# Designing a minibinder against a DUF4303 domain-containing protein

The starting design is a 66-residue minibinder with three helices, directed at a DUF4303 domain-containing protein.

Target sequence: MNRDDARRALREATVAAFDETIETLTGERVYAVTLTTDDGAMSAGLCITTVEHYESKRSQADAAGDLASPGYDAYLRWDTAEWRDELAGWEHFSPISRLLEESSDDTDGWFEEHIDALIAALAHLRAERAEALAGVTLFVSVTDSDETEAIENRSARELNPPELSGRFLSRYET

Starting binder sequence: RSPRDLNSEEYMLYMHGIMMDKAFKKNGVEVSDEEFKRLEQIFKDEKFNPEEAAKLIKEFIASKKQ

Folding the sequences together gives this model.
Amino acid sequence: MNRDDARRALREATVAAFDETIETLTGERVYAVTLTTDDGAMSAGLCITTVEHYESKRSQADAAGDLASPGYDAYLRWDTAEWRDELAGWEHFSPISRLLEESSDDTDGWFEEHIDALIAALAHLRAERAEALAGVTLFVSVTDSDETEAIENRSARELNPPELSGRFLSRYET
Amino acid sequence: RSPRDLNSEEYMLYMHGIMMDKAFKKNGVEVSDEEFKRLEQIFKDEKFNPEEAAKLIKEFIASKKQ
């Protein structure tokens, strides 16, 4: 599979996973979608969350006294571990998983190429599902990296209109 | 524990745990904590080979539906 076929497969997997997941959301309002990878660029996973899920998690945290901790509300809102659906539609990404694993041994260029491919896949998703994604924040994240916040911020600037990117970029200031 | 702090191997295990949980729930399969941990160890032993992981999940589901 060449690199162009892999990028196309990634875009197609992203759309299919999103469509499958949206069908399971009964009256919930999506506010964020991400593609996440590890710091070795061996993976790709879609995560989706909703206002209703966040409000439920926030209510539980409030009752437990956890909101007194600085930044905990931002953690609940933006960390995929607390989101409605981690690895949404994961079966759709299986066809490219072997390519990603084989490429993870690559030179300095592979990680950045994969981040760019994930950003492009989310840009494609917004183009294909513009109405469903109106008001939805898109970003790319990476685990166990000193660059995680920088990557999240860059992708959010590239993928969102200014109002949404502005809110995201200030997420840790409150 | 946030996945943000997981290195690549820990994240791959985390991902496979989520994949299993979703597959078992979708198919109405109940899994003990001991069975779940055994499956996680097999994924780790197989170096998270995606074809082997998918096969293992399908075979386990099939064994529970007999």

All structures and binding outcomes here are computed, and none has been tested by experiment.

The binder's N-terminal loop runs past target Thr143 and Asp144. Its first helix supplies most of the interface, stretching from target Asp38 and Asp39, across Met42 and Ser43, to Asp85, Glu86, Leu87 and Trp90. The start of its third helix meets target Ser97 and Arg98. Each trial swaps binder residues in the incumbent, the best design so far.

## Trial 1: K22M/E51W

Binder Lys22, in helix 1, forms a salt bridge with target Asp85, hydrogen-bonds to the backbone of Glu86 and Leu87, and rests on Trp90. Binder Glu51, in helix 3, pairs with target Arg98.

The variant scores far below the starting design, and no reliable pose emerges. Both swaps remove a charge pair, so either could be responsible.

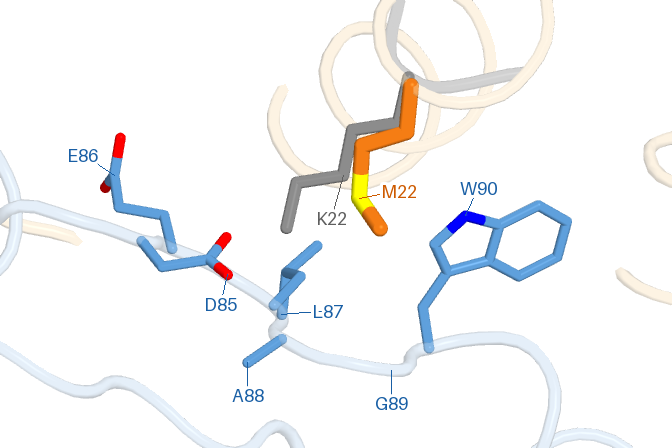
K22M near target Asp85, Glu86, Leu87 and Trp90, with the old side chain gray, the new one orange and target residues blue. Here and below, any dashes link polar atoms that lie close in one sampled model; the text goes by what most predictions agree on, which may be fewer bonds.

## Trial 2: D5G/K44E

Binder Asp5, in the N-terminal loop, only grazes target Asp144. Binder Lys44, in helix 2, has no lasting contact.

The pair is predicted to boost binding and becomes the incumbent. Gly5 makes a backbone hydrogen bond with target Thr143, and binder Met12 reaches target Asp38, while binder Arg4 loses its backbone bond to Asp144. Removing a carboxylate beside Asp144 may relieve repulsion, although a contribution from Glu44, still out of contact, cannot be excluded.

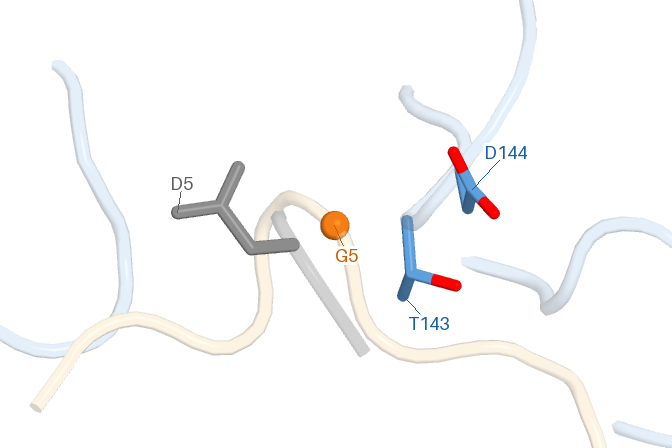
D5G beside target Thr143 and Asp144.

## Trial 3: S2N/Y11E

Binder Ser2, in the loop, hydrogen-bonds to target Asp79. Binder Tyr11, in helix 1, lies against target Asp38 and Thr143.

Predicted binding is far weaker, with no dependable pose. A glutamate beside Asp38 would plausibly be repelled, but Asn2 may also contribute.

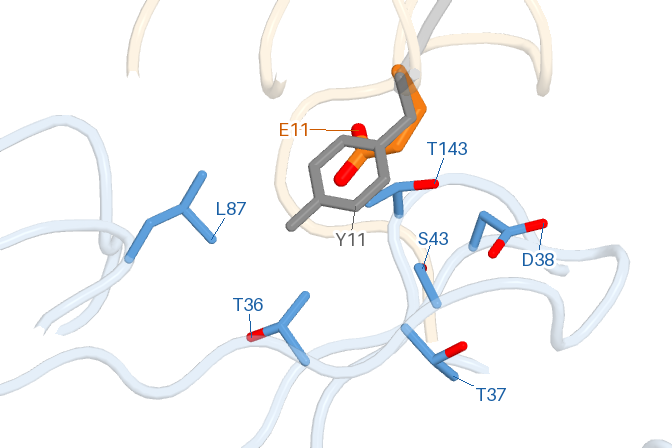
Y11E near target Asp38, Ser43, Leu87 and Thr143.

## Trial 4: R4P/Y14V

Binder Arg4 forms salt bridges with target Asp79 and Glu152. Binder Tyr14, in helix 1, leans on target Glu86 and hydrogen-bonds to it.

These swaps are computed to be highly unfavorable, and the binder's placement becomes uncertain. Neither new side chain can donate a hydrogen bond, which probably leaves those carboxylates without partners.

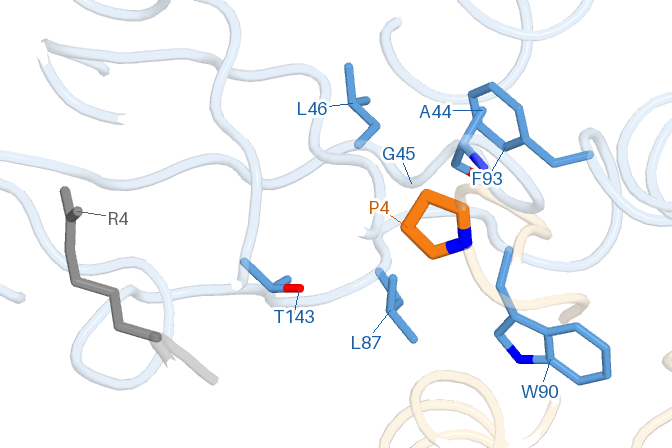
R4P, shown with target Leu46, Leu87, Trp90, Phe93 and Thr143.

## Trial 5: G5T/M19I

Binder Gly5 bonds to the backbone of target Thr143, and Met19, in helix 1, rests on target Trp90.

Predicted binding is essentially unchanged, so the incumbent stays. Ile19 touches target Leu87 and Trp90. Thr5 gives up the Thr143 bond and only brushes Asp144, while binder Arg4 regains its backbone bond there. The loop seems able to trade one backbone contact for another.

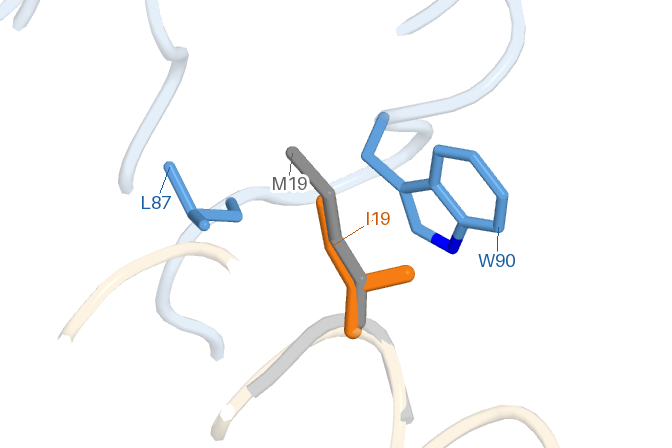
M19I beside target Leu87 and Trp90.

## Trial 6: Y11M

This swap replaces the binder tyrosine lying against target Asp38 and Thr143.

Alone, it is predicted to weaken binding severely, and no convincing pose remains. Methionine offers neither a ring nor a hydrogen-bond donor, so it may be a poor match for this polar patch.

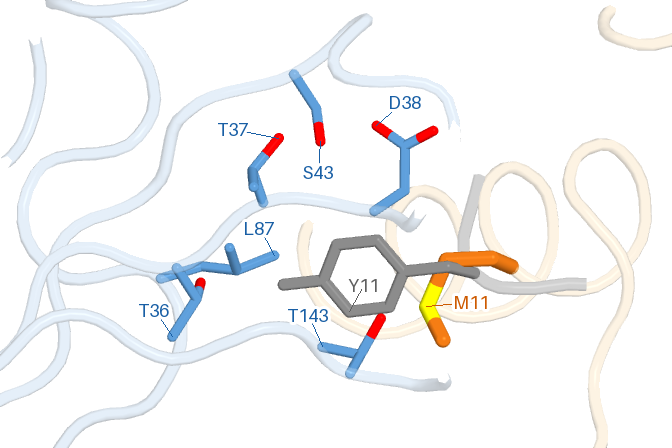
Y11M near target Thr36, Thr37, Asp38 and Thr143.

## Trial 7: S8K/Y11E

Binder Ser8, early in helix 1, hydrogen-bonds to target Asp38, Asp39 and the Gly40 backbone. Binder Tyr11 sits alongside, on Asp38 and Thr143.

The variant scores far below the incumbent and cannot be placed reliably. Lysine might seem suited to an acidic loop, but it does not rescue a design carrying Glu11. Its own effect remains unknown.

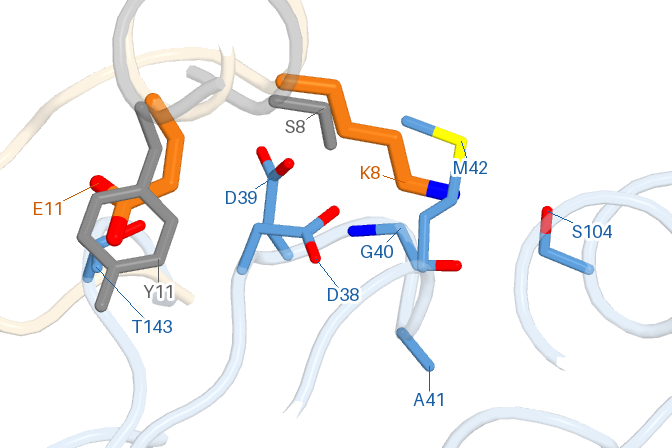
S8K/Y11E near target Asp38, Asp39, Gly40 and Thr143.

## Trial 8: M19V

Binder Met19, resting on target Trp90, is shortened to valine.

The result scores level with the incumbent, which is retained. Val19 still reaches Trp90. Together with Ile19, this suggests that the contact accepts nonpolar side chains of different lengths.

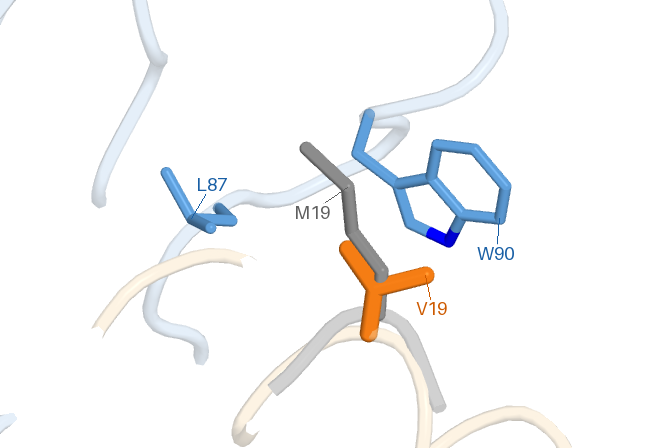
M19V next to target Leu87 and Trp90.

## Trial 9: L6F/S8Q

Binder Leu6 hydrogen-bonds to target Thr143 through its backbone, while Ser8 bonds to the target loop from Asp38 to Gly40.

Predicted binding holds about steady, and neither swap is kept. Phe6 preserves the backbone bond. Gln8 keeps a backbone bond to target Asp39 and lies against Asp38 and Met42, while binder Met12 leaves Asp38. The new packing may offset the loss of serine's side-chain bonds.

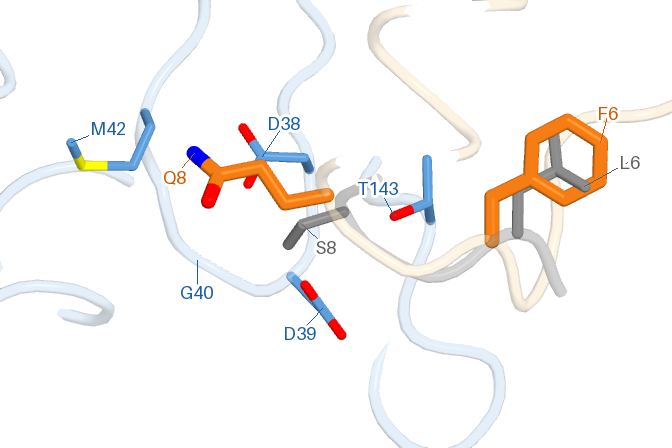
S8Q/L6F with target Asp38, Asp39, Met42 and Thr143.

## Trial 10: G5D/N7S

Binder Gly5 holds its backbone bond to target Thr143. Its loop neighbor Asn7 lightly touches target Asp39 and Asp144.

The swaps are predicted to diminish binding. Both new residues merely skim Asp144. Binder Arg4 recovers its backbone bond, but Ser8 loses its own to target Asp39, and Met12 slips off Asp38. Since Thr5 also forfeits the Thr143 bond without evident cost, aspartate's charge is a likelier problem, though Ser7 is not separately tested.

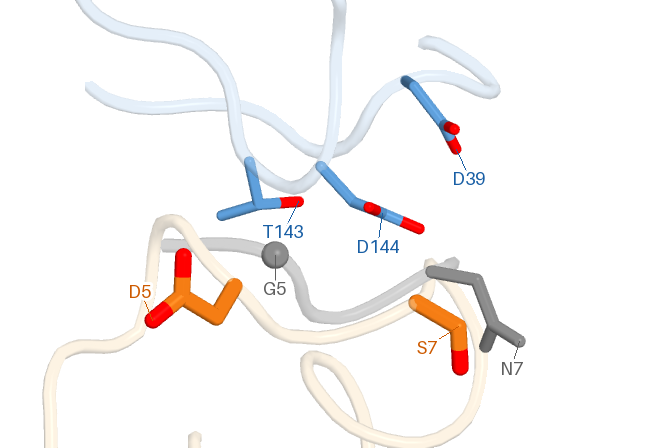
G5D/N7S near target Asp39, Thr143 and Asp144.

## Trial 11: K26R

Binder Lys26, late in helix 1, makes only marginal contact with target Glu91.

Predicted binding is weaker despite the conserved charge. Arg26 instead grazes target Glu20. Such faint contacts do not explain the decline.

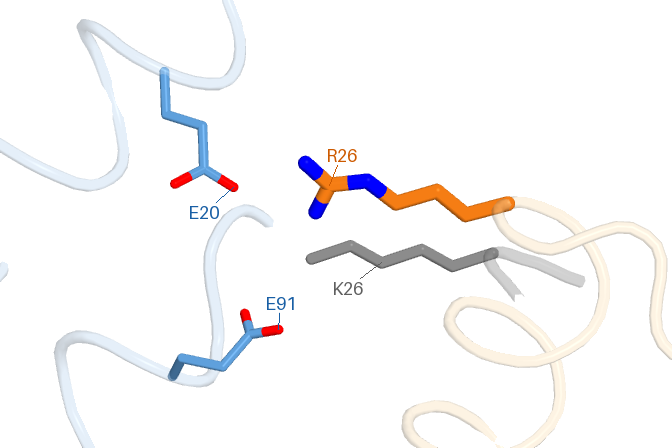
K26R with target Glu20 and Glu91.

## Trial 12: Y11Q/P50A

Binder Tyr11 lies on target Asp38 and Thr143. Binder Pro50, at the start of helix 3, sits against target Ser97 and Glu101.

This pair is predicted to strengthen binding greatly and becomes the incumbent. Gln11 keeps the old contacts and hydrogen-bonds to target Asp39 and the backbones of Asp39 and Asp144. Ala50 touches target Ser94 and makes a backbone bond to Ser97.

Binder Gly5 and Leu6 now bond to Asp144, and Lys22 settles on target Leu87, while Arg4's salt bridges and Gly5's Thr143 bond disappear. Glutamine's neutral amide can donate hydrogen bonds, unlike glutamate or methionine, and alanine frees a backbone NH that proline lacks. Both may help, but their shares cannot be separated.

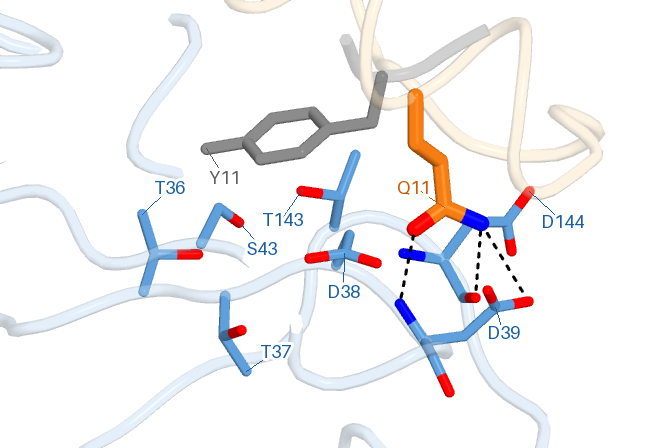
Y11Q among target Asp38, Asp39, Thr143 and Asp144.

## Trial 13: M15K/M19L

In the middle of helix 1, binder Met15 contacts target Ser43 and Leu87, and Met19 contacts Trp90.

The change is computed to be strongly unfavorable, leaving no trustworthy pose. Because position 19 tolerates isoleucine and valine, the likelier cause is burying the charge of Lys15 against Leu87.

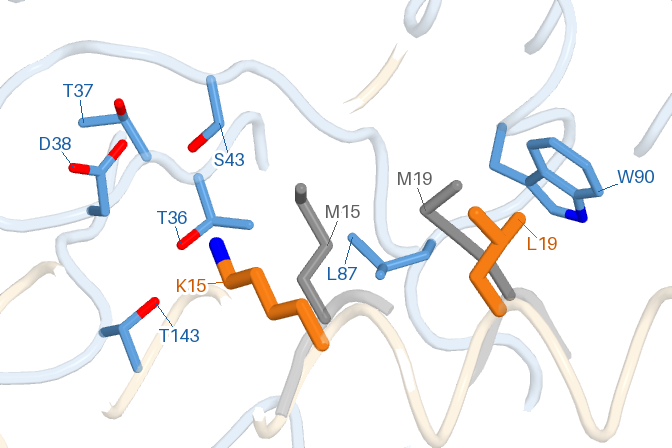
M15K/M19L near target Ser43, Leu87 and Trp90.

## Trial 14: K26Y

In the current incumbent, binder Lys26 forms a salt bridge with target Glu91.

Tyrosine is predicted to diminish binding sharply, and the pose is no longer well defined. Losing the charge pair probably matters. Arginine also fares worse here, so lysine's shape may count as well.

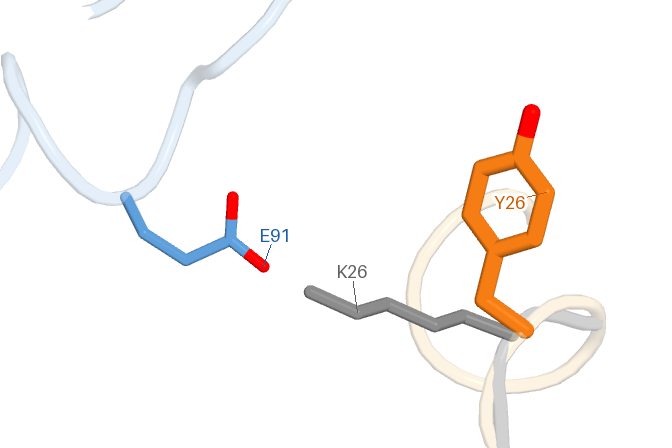
K26Y near target Glu91.

## Trial 15: Y14N/A50T

Binder Tyr14 lies against and hydrogen-bonds to target Glu86. Binder Ala50 touches target Ser94 and bonds to Ser97 through its backbone.

Predicted binding is much weaker. Thr50 still engages both serines, but Asn14 makes no stable contact, and binder Met12 loses touch with target Ser43. Asparagine is probably too short to reach Glu86, although Thr50 may share the blame.

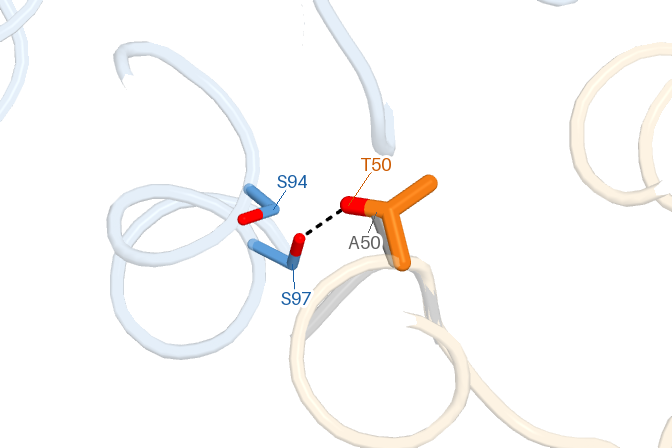
A50T beside target Ser94 and Ser97.

## Trial 16: E51D

Binder Glu51 now makes a backbone hydrogen bond with target Ser94 and rests on Pro95.

Aspartate scores above the incumbent and replaces it. Asp51 makes the same contacts, so they do not account for the gain. Its shorter side chain may simply fit the start of helix 3 better.

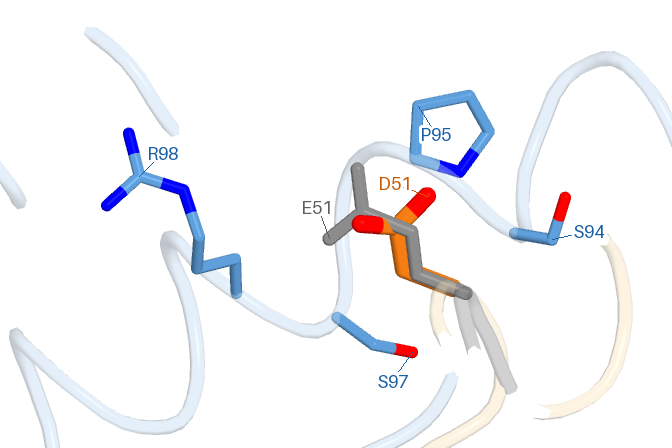
E51D with target Ser94, Pro95, Ser97 and Arg98.

## Trial 17: A50P/K58Y

Binder Ala50 touches target Ser94, while Lys58, farther along helix 3, has no persistent contact.

The variant scores far below the incumbent. Pro50 touches target Ser94 and Ser97, Tyr58 lies on Trp90 and hydrogen-bonds to Glu91, and binder Lys22 gains a bond to the Leu87 backbone. However, binder Gly5 and Leu6 lose their bonds to target Asp144, and Gln11 its bond to the Asp39 backbone. The binder may be tilting away from those loops.

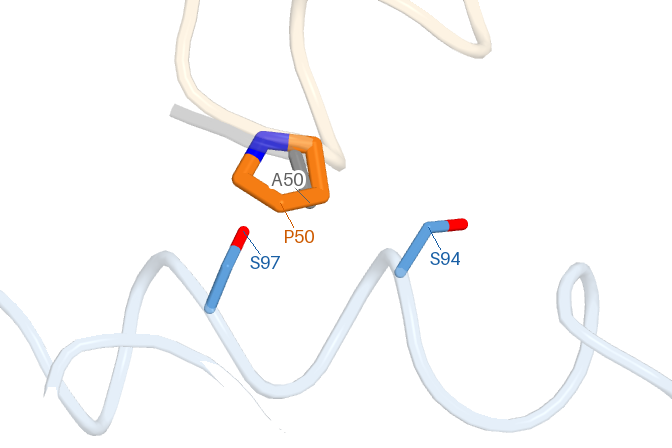
A50P beside target Ser94 and Ser97.

## Trial 18: F43M/K58Y

Neither binder Phe43, in helix 2, nor Lys58 keeps a contact with the target.

The pair is predicted to weaken binding greatly. Met43 stays out of contact, and Tyr58 again engages target Trp90 and Glu91. The same distant bonds to Asp144 and Asp39 vanish. This recurrence implicates the shared Tyr58, which may gain local contacts by displacing the binder's other end.

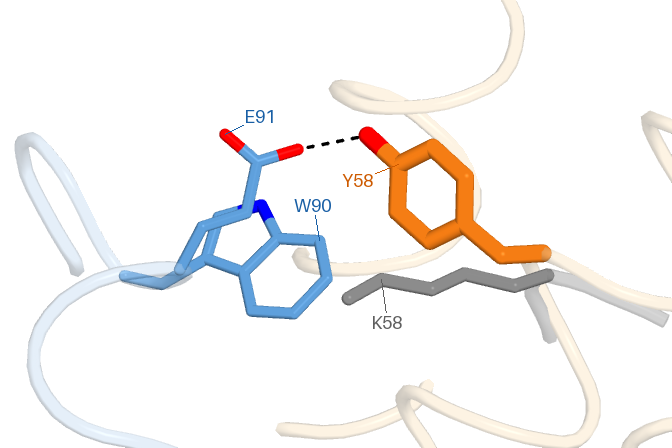
K58Y against target Trp90 and Glu91.

## What this target wants from a binder

The best design carries D5G/Y11Q/K44E/P50A/E51D. It has a confidently modelled interface and scores far above the start.

Final binder sequence: RSPRGLNSEEQMLYMHGIMMDKAFKKNGVEVSDEEFKRLEQIFEDEKFNADEAAKLIKEFIASKKQ

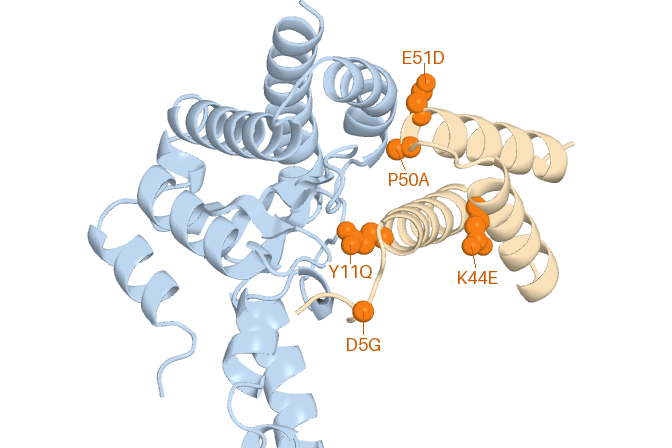
The final complex, with the target pale blue, the binder pale orange and side chains that differ from the start as orange spheres.

At the target's acidic Asp38, Asp39 and Asp144, the predictions favor neutral hydrogen-bond donors: binder Gln11, Ser8 and the backbones of Gly5 and Leu6. Along helix 1, they favor the long reach of Tyr14 to target Glu86, nonpolar Met15 and Ile18 against Leu87, and methionine, isoleucine or valine at position 19 against Trp90. Binder Lys22 and Lys26 supply positive charges for target Asp85 and Glu91.

Around helix 3, the favored design uses compact side chains. Binder Asn49 hydrogen-bonds to target Glu101, Ala50 and Asp51 sit against Ser94 and Pro95, and Ala54 touches Trp90.

The predictions argue against methionine at binder position 11 and arginine or tyrosine at 26. Less directly, since the evidence comes from paired swaps, they disfavor acidic residues at 5 and 11, short side chains at 14, a charge at 15 and tyrosine at 58.